# Side-chain substitutions in a minibinder against a DHFR domain-containing protein

The target is a DHFR domain-containing protein from Alphaproteobacteria.

Target sequence: MTVNLIAAVGRRGQIGRDGVLPWSRPDDLAWFQRQTMGGVIVFGHRTYHDLIKKPSRFLGRIVRNFERHHRPSSVIADLGRLYPGWPIWVAGGSATYRAFAPFVDGLKLISAIDYDNDPADDHRHVFFPFDAYGISWGDGIG

Starting binder sequence: SEEERKRAIIRFLERQLRRVRRFRRENGSSPNSRRYERFLRLMLIQVREFPDNISAEDFEYIMYILISLRAIFLFLIRLEKKKKKKKQ

Here is the predicted structure of the unmutated complex.
Amino acid sequence: MTVNLIAAVGRRGQIGRDGVLPWSRPDDLAWFQRQTMGGVIVFGHRTYHDLIKKPSRFLGRIVRNFERHHRPSSVIADLGRLYPGWPIWVAGGSATYRAFAPFVDGLKLISAIDYDNDPADDHRHVFFPFDAYGISWGDGIG
Amino acid sequence: SEEERKRAIIRFLERQLRRVRRFRRENGSSPNSRRYERFLRLMLIQVREFPDNISAEDFEYIMYILISLRAIFLFLIRLEKKKKKKKQ
Repeated sequence: MTVNLIAAVGRRGQIGRDGVLPWSRPDDLAWFQRQTMGGVIVFGHRTYHDLIKKPSRFLGRIVRNFERHHRPSSVIADLGRLYPGWPIWVAGGSATYRAFAPFVDGLKLISAIDYDNDPADDHRHVFFPFDAYGISWGDGIG
Repeated sequence: SEEERKRAIIRFLERQLRRVRRFRRENGSSPNSRRYERFLRLMLIQVREFPDNISAEDFEYIMYILISLRAIFLFLIRLEKKKKKKKQ
């Protein structure tokens, strides 16, 4: 069982604004679906509850909720028992990406989205925790 | 109708499940044939829990996923069978 990272990030690492994606990119959504198909997707509590409103979006994947009181190692062990040989995809949000960073031993798929916000609006945005993954990020990587 | 869409999805999945089970009986179990069968069983469980009315938009999305997965798995299974014949 491998633990993999998947993320789409804006030019400065944006992954959300006011709890939702600040872009609408059908090709990015299709990419995410293709990459995670037949796998177990780990989402944080807030993202998980938004997704269960549209259960057809889960078809072909197992979605596991991750909450602050959970331990990533326990979640991974449980998933390994329930779904042996299935890849695990850590898919956000920011706290979930950070909590699972020490356990990601597989693929690290980061898609660069041509999005940036006015700096005055930064306080409404959530950013990918590049430091937790030892990744240097900037416009020149994109 | 919306109710007919759910039944059509279930029939598609049941047909593919019967076909992969027959393939495994006749040709032996392979890793991708085992994965496809497990996957079809999971999707049947998930679809049966969907609301009885499925919108046209959701139906198109679901069928796109199912057709794409069938194509991928049939290709992988045929590739495994071809490699097995060469080794024998």

All structures and effects described here are computed, and none rests on a binding measurement.

## F50L

F50L in the binder is predicted to leave binding essentially as it is. The loop residue F50 rests against target P55 and S56, whereas leucine only grazes target L59. Binder I62 loses its contact with S56, but binder D58 gains a hydrogen bond to that serine, which may compensate. The starting design remains the incumbent.

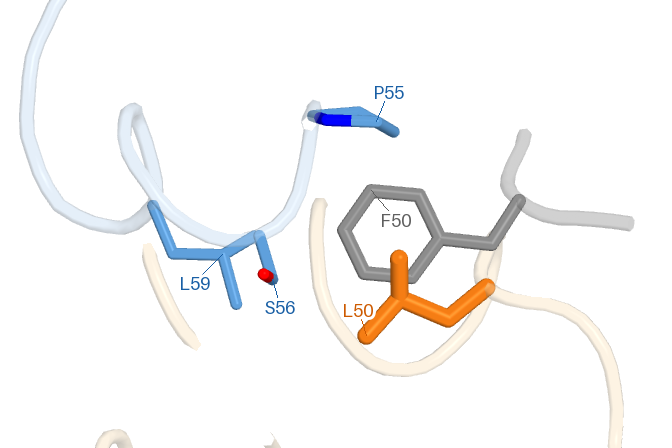
F50L near target P55, S56 and L59, with the old side chain gray, the new one orange and target residues blue. Here and below, any dashes link polar atoms that lie close in one sampled model; the description keeps to bonds found in a majority of the models.

## D58E and Y64N

The binder bearing D58E and Y64N is predicted to hold the target better than the incumbent does. In helix 3, D58 only brushes target K54 and S56, while the longer glutamate hydrogen-bonds to S56. Binder Y61 also gains a hydrogen bond to the backbone of target R57. Position 64 makes no steady contact in either form, so the glutamate's reach is the likelier cause, although it is not isolated. Both substitutions are carried forward.

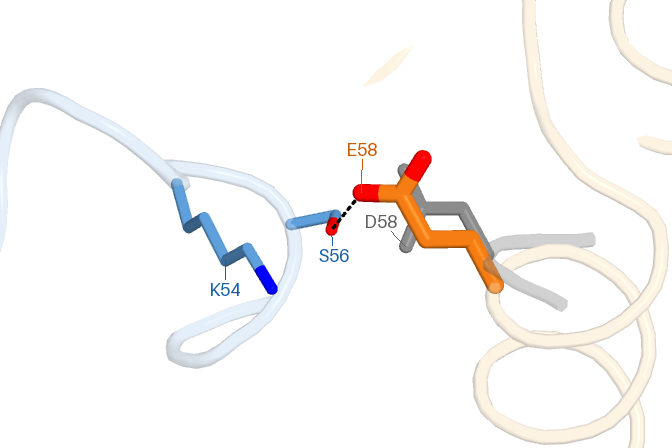
D58E beside target K54 and S56.

## I65E and L69D

Against the incumbent, I65E with L69D loses on predicted binding. In helix 3, I65 packs against target Q33, which glutamate scarcely reaches, and D69 replaces leucine against target M37. Binder Y61 loses its packing on Q33 and its bond to the R57 backbone. A carboxylate is plausibly a poor partner for the nonpolar methionine.

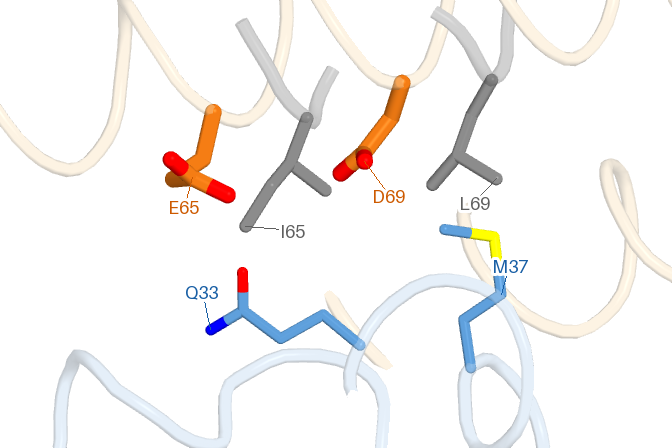
I65E and L69D with target Q33 and M37.

## F50S and Y61K

Predicted affinity is severely compromised by F50S with Y61K. The variant has no reliable modelled pose, so its contacts are unknown. In the incumbent, F50 covers target P55 and S56, while Y61 packs against and hydrogen-bonds to both target Q33 and R57. Removing both rings probably costs much buried surface, and lysine may be repelled by R57.

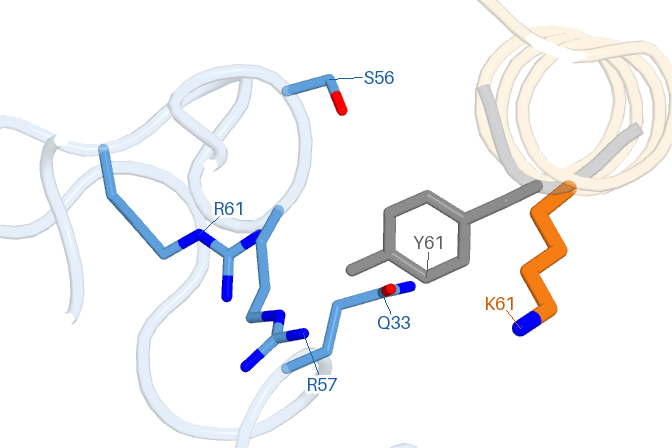
Y61K laid onto the earlier design's pose, near target Q33, S56, R57 and R61.

## Q46V and Y61Q

With Q46V and Y61Q in place, predicted binding is far weaker than the incumbent's, and the complex cannot be modelled with confidence. Q46, in helix 2, lies against target L59 and hydrogen-bonds to the backbone of target G60 and R61. Valine cannot form those bonds, and glutamine at 61 lacks tyrosine's flat face. Either loss could be responsible.

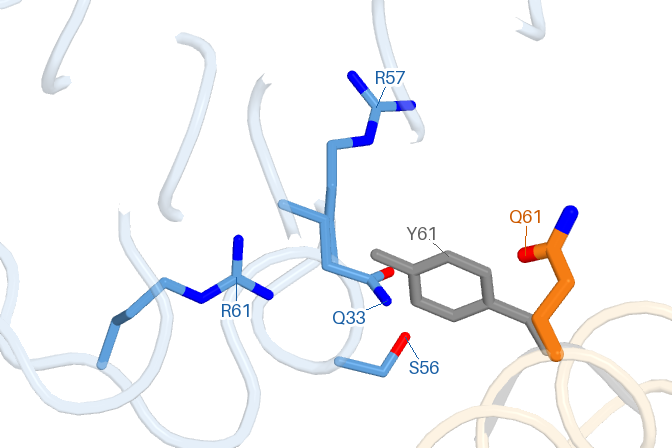
Y61Q superimposed on the earlier design's pose, with target Q33, S56, R57 and R61.

## V47I

V47I in the binder is predicted to weaken binding. The extra carbon turns a glancing contact between helix 2 and target L59 into real packing, while binder Y61 loses its bond to the R57 backbone. These changes do not clearly explain the result, but added nonpolar contact evidently guarantees no gain.

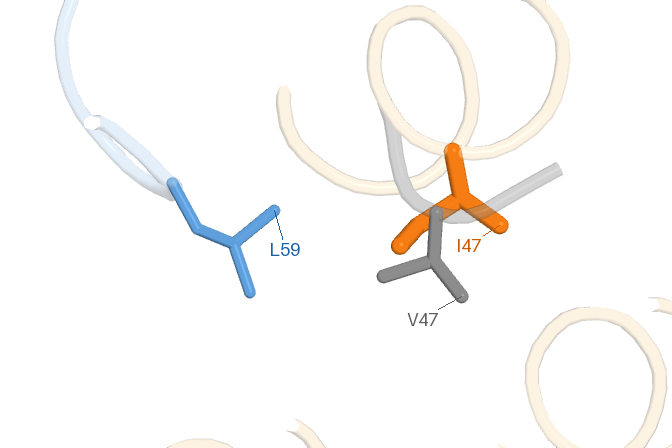
V47I next to target L59.

## F39S and M43F

The binder bearing F39S and M43F is expected to bind less well than the incumbent. In helix 2, F39 packs on target G38, whereas serine only skims M37, G38 and G60. F43 keeps methionine's contacts with target L59 and G60 and adds M37. Binder R38 and E58 gain packing on target W86 and S56, respectively, but Y61 loses its packing on Q33. The rigid ring may fit less well than flexible methionine, or serine may offer too little nonpolar surface.

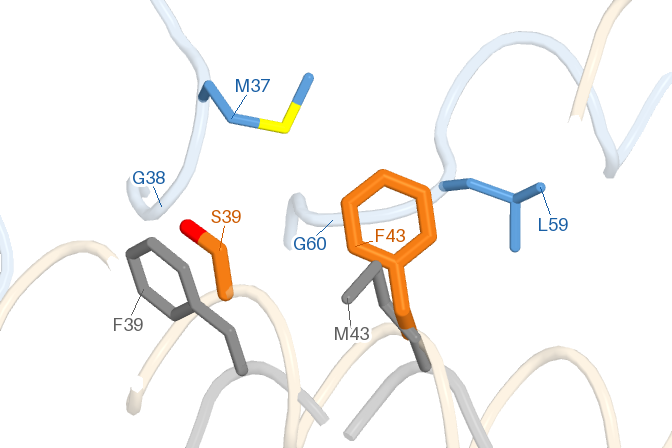
M43F and F39S against target M37, G38, L59 and G60.

## L42Y, V47S and E58D

Against the incumbent, the combination of L42Y, V47S and E58D loses heavily on predicted binding, and no dependable pose emerges. L42, in helix 2, nestles against target G60, I62 and W86, where tyrosine may be too bulky. Serine removes nonpolar surface near target L59, and aspartate shortens the side chain that bonds to target S56. Their shares cannot be separated.

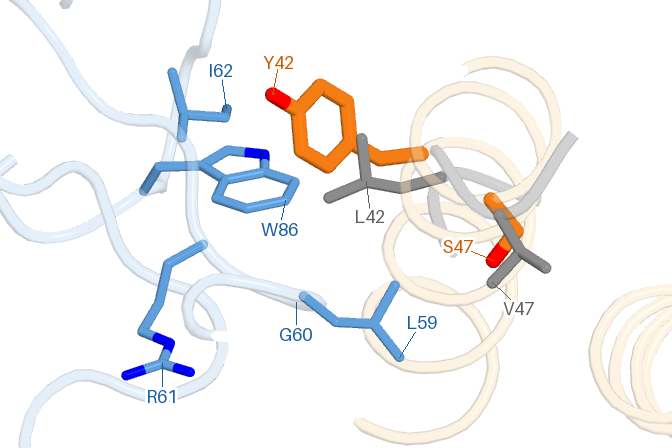
L42Y and V47S near target L59, G60, R61, I62 and W86.

## R35K and F39A

Predicted affinity is greatly improved by R35K with F39A. Binder R35 has no steady contact, but lysine hydrogen-bonds to the backbone of target Q35 and packs on M37. A39 sits against M37, where phenylalanine lay on G38. Binder R38 now bonds to the G38 backbone and packs on target W86, and V47 meets target L59. Removing the ring may let helix 2 settle closer, apparently outweighing the loss of Y61's contacts with Q33 and its bond to R57. The pair enters the incumbent.

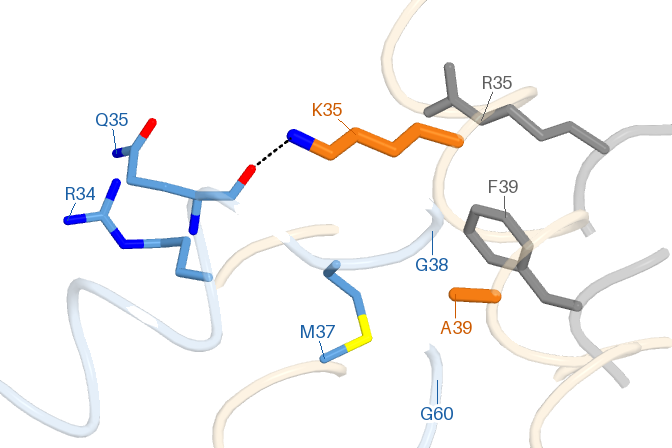
F39A and R35K alongside target R34, Q35, M37, G38 and G60.

## A39T

With A39T in place, modelled binding is stronger than the incumbent's. Threonine keeps alanine's contact with target M37 and adds G38. Binder K35 trades its packing on M37 for a bond to that residue's backbone and packing on G38, while V47 and L69 loosen from target L59 and M37, respectively. A compact, branched side chain seems to fill this shallow site without crowding it. T39 is retained.

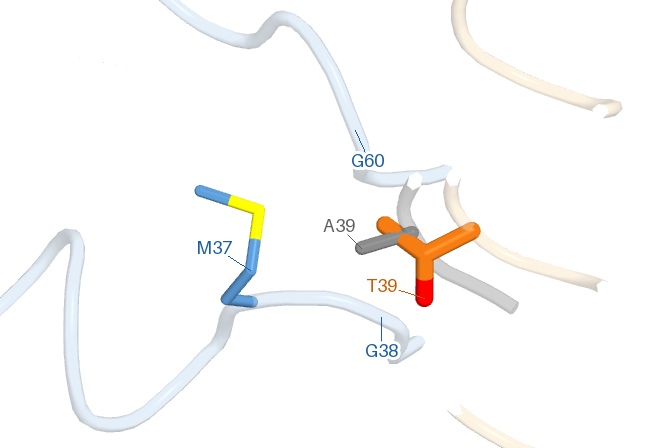
A39T facing target M37, G38 and G60.

## E58A and Y61S

E58A with Y61S in the binder is predicted to weaken binding sharply. E58 bonds to and packs on target S56, and Y61 lies against target R57, but neither short replacement keeps a steady contact. Binder F50 also slips off target P55. This part of helix 3 appears to need side chains long enough to reach the target.

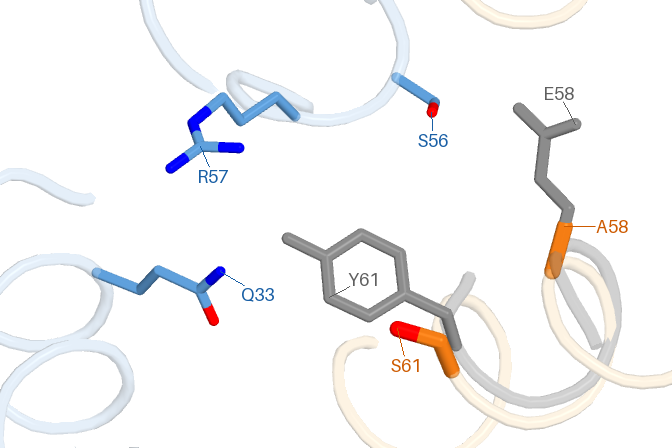
Y61S and E58A near target Q33, S56 and R57.

## E58Q and Y61F

The binder bearing E58Q and Y61F is predicted to bind more weakly than the incumbent. Phenylalanine preserves the packing on target R57, but glutamine loses glutamate's hold on target S56 despite its similar length. This suggests that the negative charge matters, although the missing tyrosine hydroxyl may also contribute.

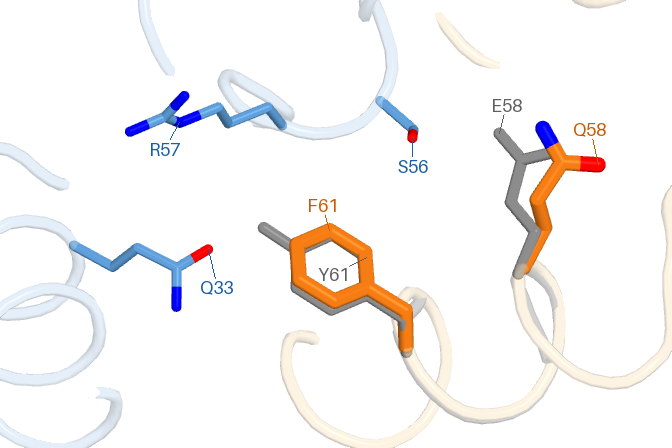
Y61F and E58Q with target Q33, S56 and R57.

## I45V and E49A

Against the incumbent, I45V with E49A roughly ties on predicted binding. Neither helix 2 position has a steady target contact before or after, which probably explains the tolerance. The incumbent stands.

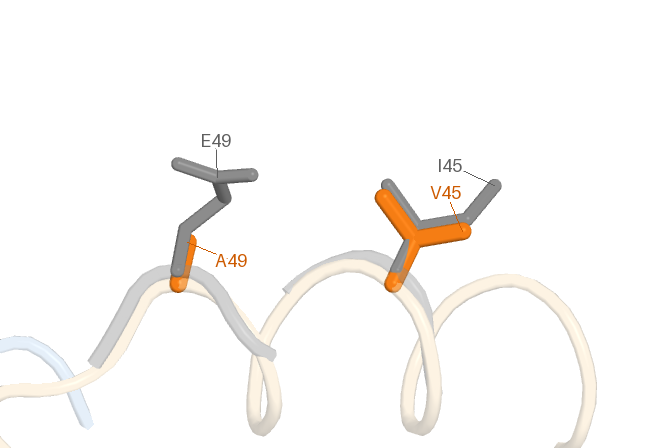
I45V and E49A, with no target residue close enough to draw.

## F50Y, Y61F and L66F

Predicted affinity is compromised by F50Y, Y61F and L66F together. Y50 keeps phenylalanine's contact with target S56 but loses P55, and F61 still packs on target R57. In helix 3, F66 presses on target L59, which leucine only brushes, and binder V47 and L69 gain packing on L59 and M37, respectively. With so much packing gained, the contacts give no clear explanation.

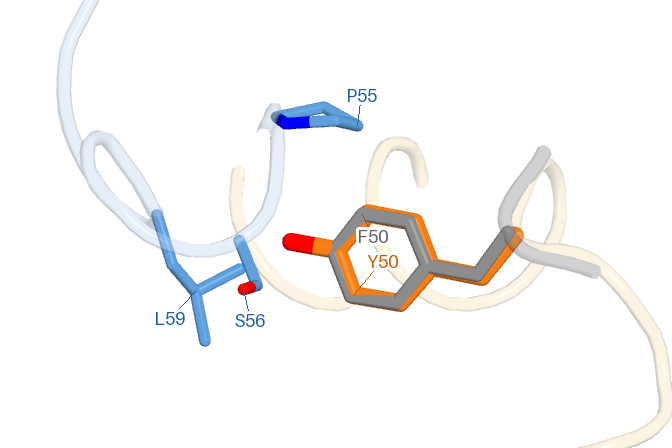
F50Y beside target P55, S56 and L59.

## I62T and L69I

With I62T and L69I in place, computed binding is weaker than the incumbent's. In helix 3, I62 packs on target S56 and L59, which the smaller, more polar threonine hardly reaches. I69 meets target M37 more fully than leucine does, but binder M43 loses that contact. Reduced nonpolar cover of L59 is a plausible cause.

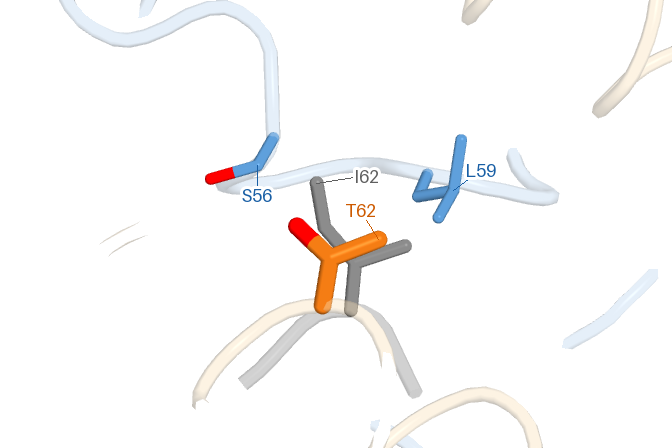
I62T near target S56 and L59.

## T39N, F50L and I62L

T39N, F50L and I62L in the binder are together predicted to weaken binding greatly. Asparagine only grazes target M37 and G38, where threonine packs, and binder K35 and M43 lose contacts on the same patch. L50 gives up target P55, while L62 keeps isoleucine's contacts. New packing of binder V47 on L59 and Y61 on Q33 does not compensate. Since F50L alone is neutral in the starting design, T39N is the leading suspect.

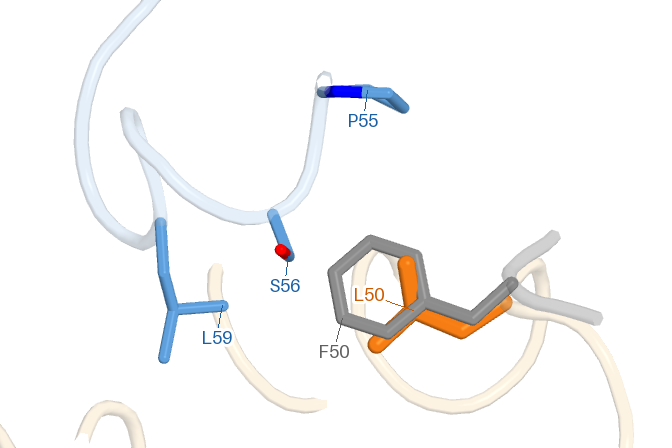
F50L with target P55, S56 and L59.

## R24K, L66V and L69Y

The binder bearing R24K, L66V and L69Y is predicted to hold the target better than the incumbent does. Position 24, in helix 1, makes no steady contact, and valine at 66 brushes target L59 as leucine does. Y69 packs on target M37, which L69 hardly reaches, and binder T39 and I65 gain contacts with target G60 and L59, respectively. An aromatic face suits methionine and may explain the gain, though tyrosine is not tested alone. All three are carried forward.

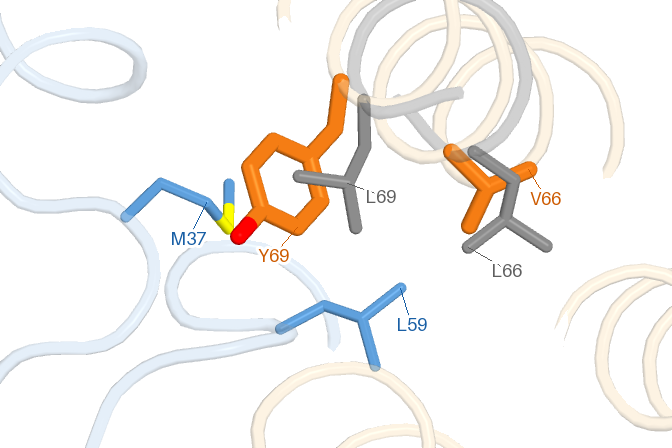
L69Y and L66V beside target M37 and L59.

## R34E and L44I

Against the incumbent, R34E with L44I approximately ties on predicted binding. Both helix 2 positions lack steady target contacts in either form, which may be why even a charge reversal is tolerated. Neither substitution is kept.

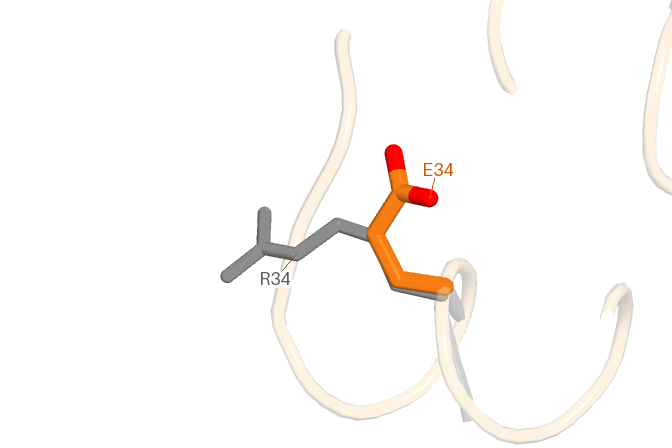
R34E, with no target residue near enough to show.

## What the target favors

The best design carries R24K, R35K, F39T, D58E, Y64N, L66V and L69Y. It has a confidently modelled interface and is predicted to bind far better than the starting design.

Final binder sequence: SEEERKRAIIRFLERQLRRVRRFKRENGSSPNSRKYERTLRLMLIQVREFPDNISAEEFEYIMNIVISYRAIFLFLIRLEKKKKKKKQ

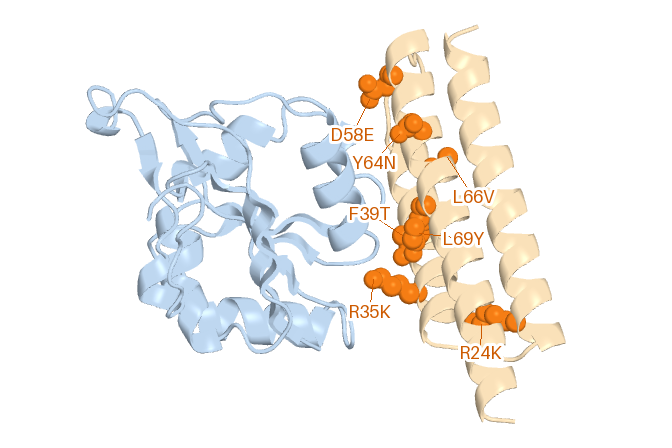
The final complex, with the target pale blue, the binder pale orange and side chains that differ from the start as orange spheres.

Along helix 2, the predictions favor compact packing combined with hydrogen bonds to the target's backbone. Binder T39 fits against target M37, G38 and G60, while K35 and R38 bond to the backbone of M37 and G38, and Q46 to that of G60 and R61. Aliphatic L42 covers target I62 and W86, and flexible M43 spans M37, L59 and G60.

In the following loop and helix 3, they favor a hydrophobic residue at 50, near target P55 and S56, and glutamate at 58, which finally bonds to S56 and forms a salt bridge with target K54. Tyrosine is preferred at 61, against target R57, and at 69, against M37. Isoleucines at 62, 65 and 72 supply packing on target S56, on Q33 and L59, and on R34, respectively.

The predictions disfavor isoleucine at 47 and, with the caveat that these changes come only in combinations, loss of the ring at 61, a shorter or neutral residue at 58, acids at 65 and 69, aromatic residues at 42 and 43, asparagine at 39, valine at 46 and threonine at 62. The substitutions at binder positions 34, 44, 45 and 49, which make no steady target contact, have little predicted effect.